Biochemist: How does a nanobody grip a site that mixes greasy side chains, charged groups and the backbone of a strand? This one spans helix and sheet on an ABM domain-containing protein from Pseudomonas.

Target: MAKLVRSIIELETQMDESLHLEILLLLNNIKKNSPRCAGGTFKKNPSSGEWLIELVWYDAASMLAHFSSKSLQVLLKLLASRCSRLSFGEVSNTATLSCAASA

Starting nanobody: EVQLLESGGGLVQPGGSLRLSCAASGRIDSINYMAWFRQAPGKERELVSEIWSDGDIGYADSVKGRFTISRDNSKNTLYLQMNSLKPEDTAVYYCNAIILSGGWYTLYWGQGTLVTVSS

Here is the predicted structure of the unmutated complex.
């Protein structure tokens, strides 16, 4: 039926245990409140040292609605004050970020 | 390349007013979020006020009732009207925004504009 689509949030920050937990809790809230979200990962990219949040969506409309959602705004409020770099978009933009690695 | 340029800072007496502007230029497809932060010497940068694309607005408690954030979408410009200024408001004020450009939403910072409140 619908083609799965992927979004990614790239961020650079001084990650500590408290911030890592806050991000995980907000991501769980996004998944809980987004029935059209199929899942996601939160990993450090060993090549760049950046952190990557990847979310998988059942369709593009759900992904686009997420970009303007209140639950994402809550996450972005946390990240905007804590990160030196922050960007996000659809994975269809070509990048080496598809090589997401676990630590 | 997207750039944010702040203006409107200066020296003002306590009780005075200033209006800050932040103009976004470059390849701007849409703006998700804009905000004012400030940093006083020896202190951490703190959020002053913010506005989201859905119209949600926030203020720090220390400026609530004295400062008003607004934006002009036709000019991609953010404003901060600062009234009843106090010496404690002395800081460099930075504009910050999450802007869609070239398929990506990216966080940008301006260079800052100095506000000095002194008799």
């Amino acid at each position: 039926m619908a083609k799965l689509v992927r979004s990614i949030i790239e961020l650079e920050t001084q990650m500590d245990e408290s911030l890592h937990l806050e991000i995980l809790l907000l991501l769980n809230n996004i998944k809980k409140n987004s029935p059209r979200c199929a899942g996601g990962t939160f990993k450090k990219n060993p090549s760049s040292g950046e952190w990557l949040i990847e979310l998988v969506w059942y369709d593009a409309a759900s992904m686009l609605a997420h970009f303007s959602s209140k639950s994402l705004q809550v996450l972005l409020k946390l990240l905007a004050s804590r990160c030196s770099r922050l960007s996000f978009g659809e994975v269809s933009n070509t990048a080496t970020l598809s090589c997401a690695a676990s630590a | 390349e997207v750039q944010l340029l702040e203006s409107g800072g200066g020296l003002v007496q306590p009780g005075g007013s200033l209006r800050l502007s932040c103009a976004a230029s470059g390849r701007i497809d849409s703006i998700n979020y804009m905000a004012w932060f400030r940093q006083a010497p020896g202190k951490e940068r703190e959020l002053v006020s913010e506005i989201w694309s859905d119209g949600d607005i926030g203020y720090a408690d220390s400026v609530k009732g004295r400062f008003t954030i607004s934006r002009d979408n036709s000019k991609n410009t953010l404003y901060l009207q600062m009234n009843s200024l106090k010496p404690e408001d002395t800081a460099v004020y930075y504009c910050n925004a999450i802007i869609l450009s070239g398929g990506w939403y990216t966080l940008y910072w301006g260079q800052g504009t100095l506000v000095t409140v002194s008799s």

Structural biologist: Every structure and every effect on binding here is predicted by a model, not measured. Numbering is sequential along each chain. Changed positions belong to the nanobody, and the partners they touch belong to the target.

Biochemist: One mutant has W to F at positions 52 and 104, D to S at 56 and Y to F at 105. In CDR2, W52 lies against Q73, L76 and K77, and D56 pairs with K70. In CDR3, W104 covers I8, S87, F88 and G89, while Y105 touches F67 and F88.

Structural biologist: Predicted binding is greatly reduced. No reliable complex emerges, so no single change can be blamed.

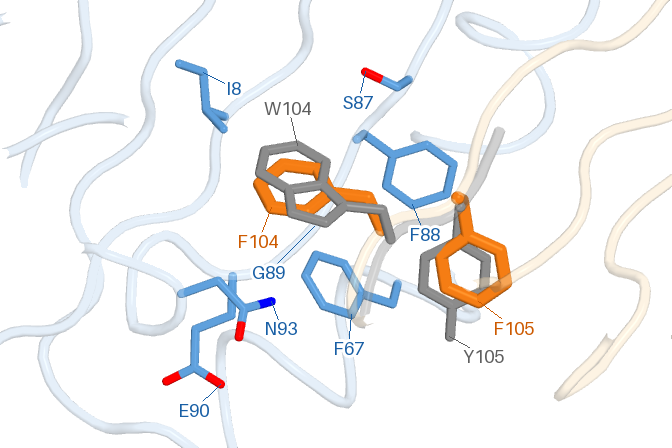
W to F at 104 and Y to F at 105 near target F67 and F88, with old side chains gray, new ones orange and target residues blue. These views use one predicted model apiece and draw its polar contacts as dashes; some don't hold up in repeat predictions, and the text doesn't count them.

Biochemist: And W to F at position 104 alone?

Structural biologist: It scores below the parent, still the starting design. F104 keeps the same partners, so the contacts offer no explanation, though its smaller ring may cover them less well.

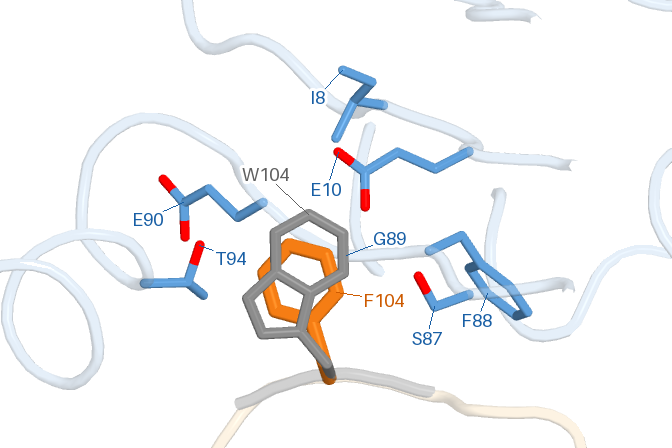
W to F at 104, beside target I8, S87, F88 and G89.

Biochemist: What about I to T at position 98 with G to N at 103? In CDR3, I98 rests on L76 and F88, and G103 grazes G89.

Structural biologist: Predicted affinity decreases sharply, leaving the placement uncertain. Threonine may be too polar for that greasy patch, or the loop may need glycine's flexibility.

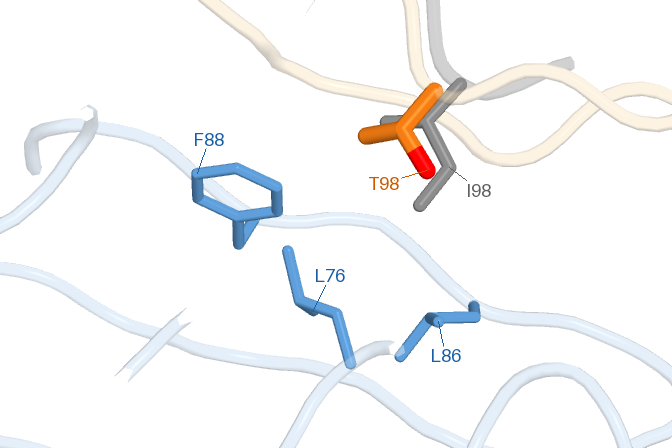
I to T at 98, near target L76 and F88.

Biochemist: Take Y to W at position 33 and W to R at 104. Y33, in CDR1, only brushes A80; W104 lies on the strands.

Structural biologist: Predicted binding is improved, and this becomes the parent. W33 settles against A80. R104 forms a salt bridge with E10, hydrogen-bonds to S87 and still contacts F88. Arginine plausibly suits a spot where acid adjoins an aromatic ring, but either change could drive the gain.

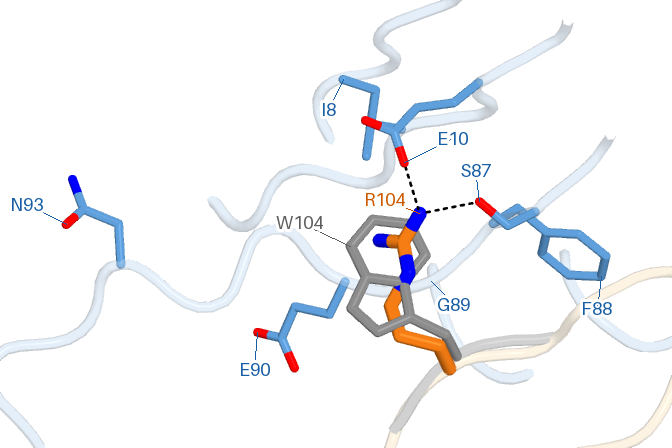
W to R at 104, beside target E10, S87 and F88.

Biochemist: Suppose we make R to A at position 104 and L to F at 107. Nearby in CDR3, L107 touches A80 and L86, and its backbone hydrogen-bonds to L86.

Structural biologist: That is expected to be a much weaker binder, with no dependable pose. Alanine cannot pair with E10, and phenylalanine may crowd leucine's niche.

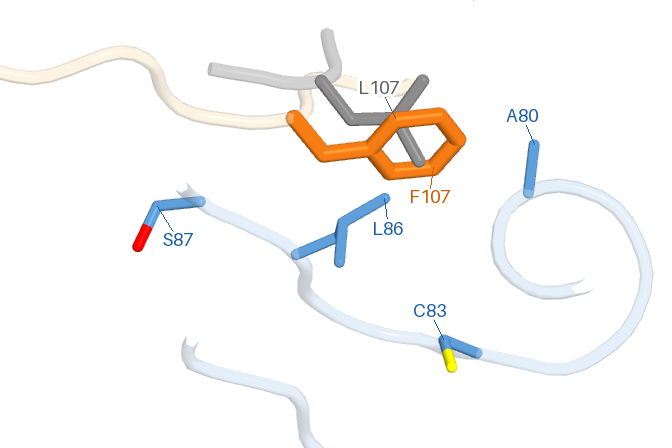
L to F at 107, near target A80 and L86.

Biochemist: And R to A at position 104 with L to W at 107, W to S at 52 and D to Y at 54? W52 now touches Q73 and L76, and D54 pairs with K70.

Structural biologist: It scores far below the parent and yields no trustworthy complex. Losing two salt-bridging side chains may contribute.

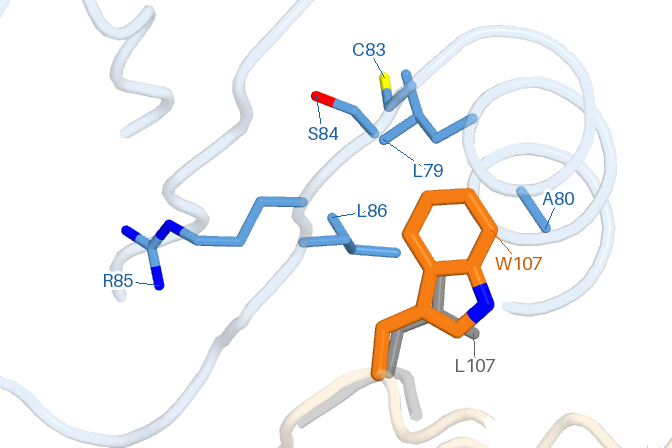
L to W at 107, near target A80 and L86.

Biochemist: What does E to W at position 50 do? That CDR2 glutamate forms a salt bridge with K77.

Structural biologist: Predicted affinity increases, giving a new parent. W50 packs against K77, and W33 now does too. Lysine's long hydrocarbon stem probably gains more from aromatic cover than its tip did from the acid.

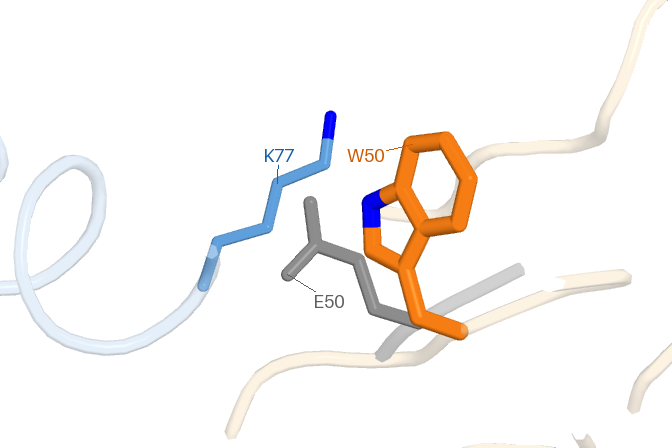
E to W at 50, beside target K77.

Biochemist: Consider W to E at position 50, G to T at 103, Y to W at 105 and L to Y at 107. The old residues meet K77, G89, F67 and F88, and A80 and L86, respectively.

Structural biologist: Predicted binding is far weaker, and the pose is unresolved. This undoes the gain at 50, and three bulkier residues may strain CDR3.

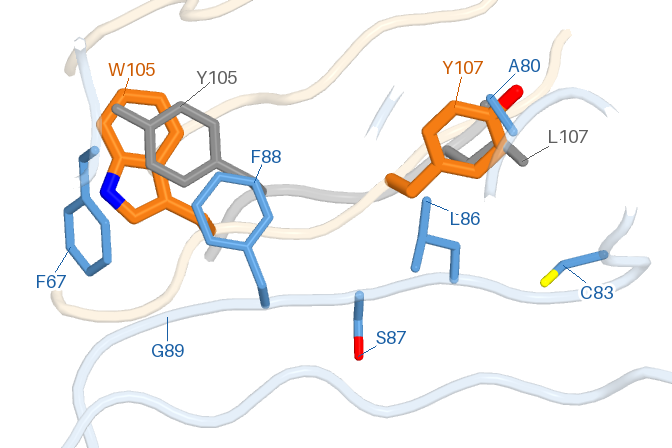
Y to W at 105 and L to Y at 107, near target F67, A80, L86 and F88.

Biochemist: How about N to A at position 32, R to M at 104, Y to H at 105 and L to I at 107? N32, in CDR1, skims F67 and L76; the others line the strand.

Structural biologist: Predicted affinity decreases steeply. The backbone hydrogen bonds to L86 and F88 survive, but M104 lacks the E10 salt bridge, H105 misses F67 and A32 makes no lasting contact. Backbone pairing alone seems insufficient.

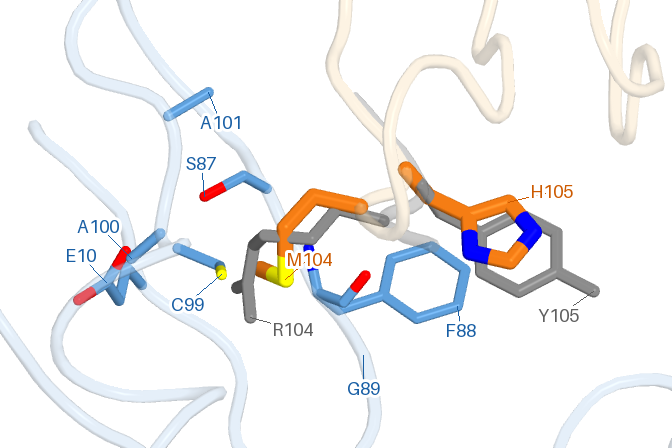
R to M at 104 and Y to H at 105, near target E10, S87 and F88.

Biochemist: Both D54 and D56 pair with K70. What of D to N at position 54 with D to Y at 56?

Structural biologist: The mutant scores far below the parent, with no credible placement. Removing both charges may be costly, or tyrosine may fit poorly.

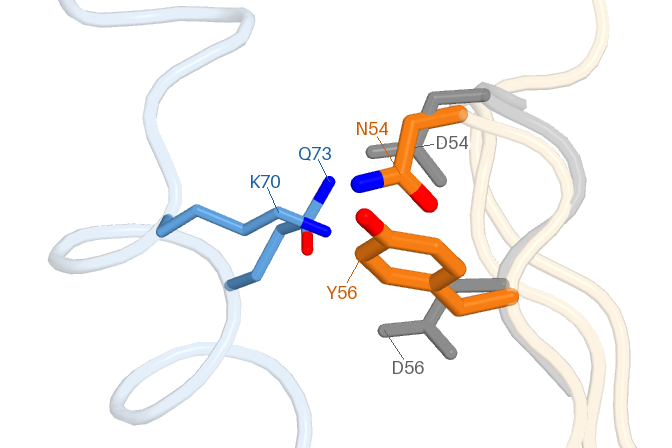
D to N at 54 and D to Y at 56, overlaid on the parent's pose near target K70 and Q73.

Biochemist: Take N to Y at position 32, W to F at 52, D to N at 56 and I to Q at 57. N32 skims F67 and L76, W52 touches Q73 and L76, D56 pairs with K70, and I57 has no steady partner.

Structural biologist: Predicted binding is stronger, so all four are carried forward. Y32 hydrogen-bonds to the F67 backbone and leans on L76. F52 touches Q73, while D54 and N56 trade their K70 salt bridges for hydrogen bonds to Q73. Q57 stays free, and Y105 loses F67. Tyrosine's longer reach may help, though no change is isolated.

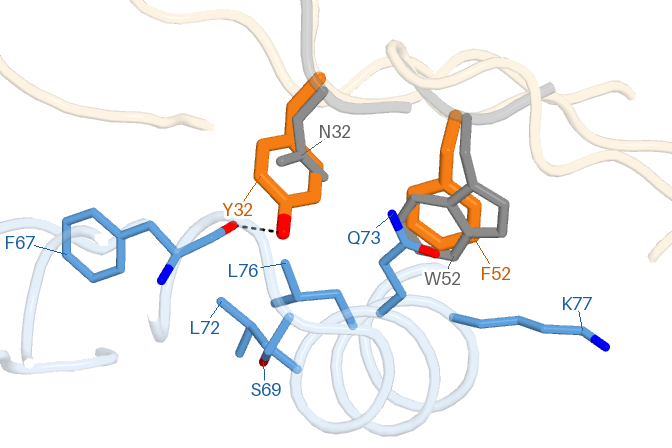
N to Y at 32 and W to F at 52, near target F67, Q73 and L76.

Biochemist: What about W to Y at position 50, F to R at 52, N to D at 96 and L to D at 107? W50 covers K77, F52 meets Q73, N96 hydrogen-bonds to the A80 backbone, and L107 touches A80 and L86.

Structural biologist: Predicted binding is greatly reduced. Y50 keeps K77 and R52 hydrogen-bonds to Q73, but D54 and N56 release Q73. W33 and D107 lose A80, and D96 only grazes it. Acids probably suit that nonpolar patch poorly.

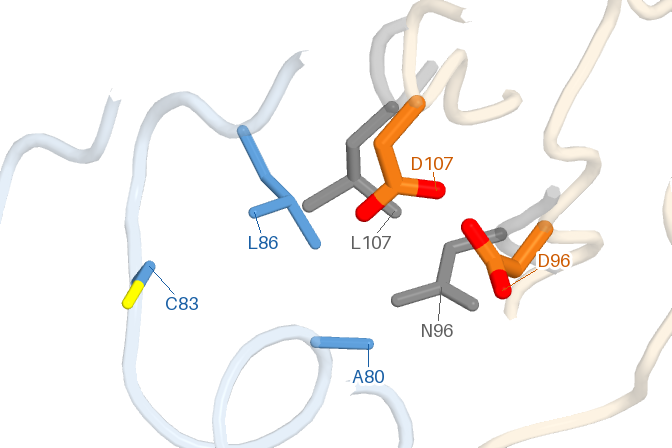
L to D at 107 and N to D at 96, near target A80 and L86.

Biochemist: And Y to F at position 32, W to Y at 33, F to L at 52 and L to E at 107? Those residues contact the helical surface from F67 to A80, with L107 also on L86.

Structural biologist: A much weaker binder is expected, without a reliable pose. F32 lacks the hydroxyl for hydrogen bonding, and an acid again faces nonpolar partners at 107; either might matter.

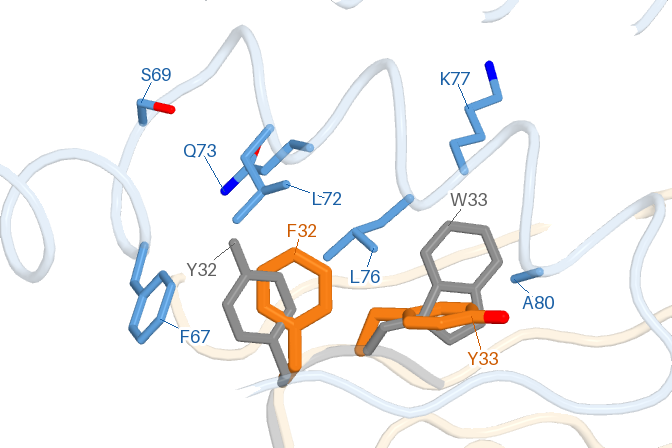
Y to F at 32 and W to Y at 33, overlaid on the parent's pose near target F67, L76, K77 and A80.

Biochemist: What happens with D to G at position 29, a CDR1 residue without a steady partner?

Structural biologist: Predicted binding is essentially unchanged, so the parent stays. G29 also makes no lasting contact, and I98 slips off L76 at no evident cost.

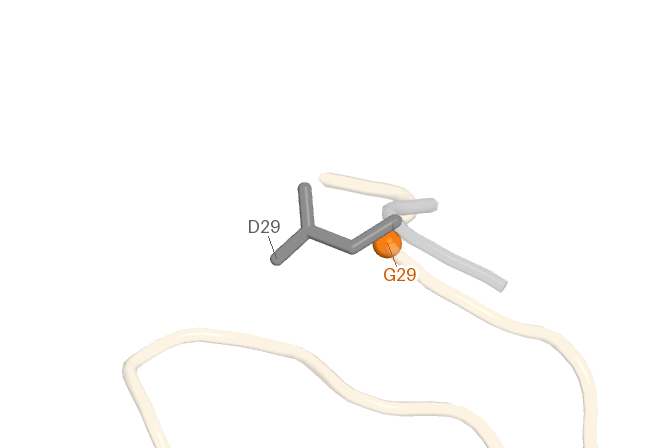
D to G at 29, with no target residue close enough to draw.

Biochemist: And Y to V at position 105? Y105 packs against F88 and pairs with its backbone.

Structural biologist: Predicted affinity decreases markedly. V105 keeps both interactions, but Y32 loses its hydrogen bond to F67. The tyrosine may support neighbouring contacts as well as cover F88.

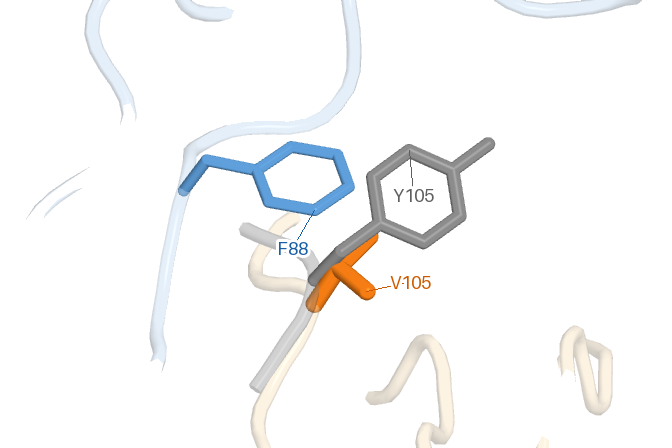
Y to V at 105, beside target F88.

Biochemist: What about Y to I at position 105, against the same F88?

Structural biologist: It scores far below the parent, and its placement is doubtful. Together with valine, this suggests a branched aliphatic side chain cannot replace the ring.

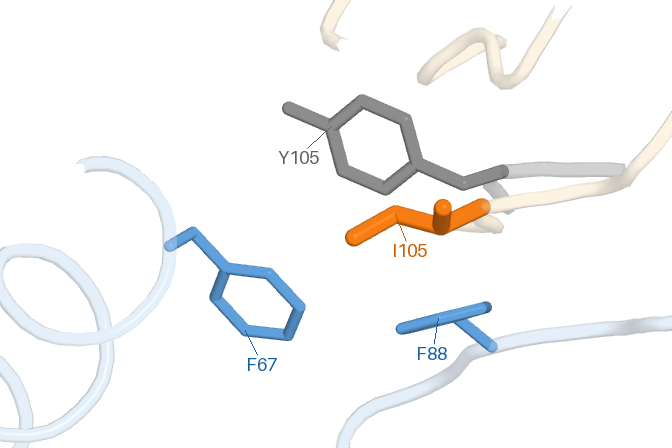
Y to I at 105, near target F67 and F88.

Biochemist: Consider W to D at position 33 and R to Y at 104. W33 covers K77 and A80; R104 engages E10, S87 and F88.

Structural biologist: Predicted binding is much weaker, with no convincing complex. Losing aromatic cover, the salt bridge, or both could explain it.

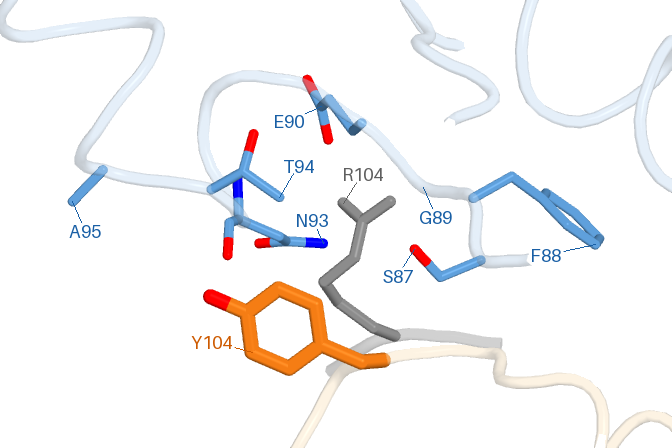
R to Y at 104, overlaid on the parent's pose near target S87, F88 and G89.

Biochemist: Which design comes out best?

Structural biologist: The parent carrying Y32, W33, W50, F52, N56, Q57 and R104. It is expected to be a far stronger binder than the start, and its modelled interface is confident.

Final nanobody: EVQLLESGGGLVQPGGSLRLSCAASGRIDSIYWMAWFRQAPGKERELVSWIFSDGNQGYADSVKGRFTISRDNSKNTLYLQMNSLKPEDTAVYYCNAIILSGGRYTLYWGQGTLVTVSS

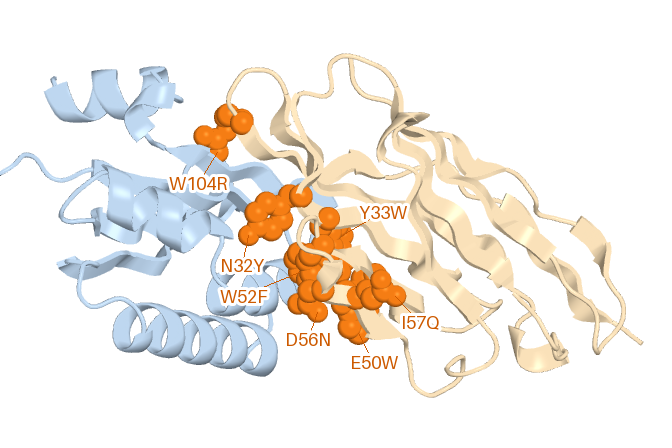
The final complex, with the target pale blue, the nanobody pale orange and changed side chains as orange spheres.

Biochemist: So what does this target want?

Structural biologist: The predictions favor aromatic cover on the helical surface: nanobody Y32 at target F67 and L76, W33 and W50 around K77, and F52 at Q73, where D54 and N56 add hydrogen bonds. Along the strand, they favor R104 reaching E10, Y105 on F88 and L107 against A80 and L86, with backbone pairing intact. Single changes support W50 and Y105 most directly; the other preferences rest largely on combined changes. Avoid valine or isoleucine at 105, and be wary of acids near A80 or bulky rings at 107. A target lysine need not be answered with an acid: at K77, the predictions prefer tryptophan.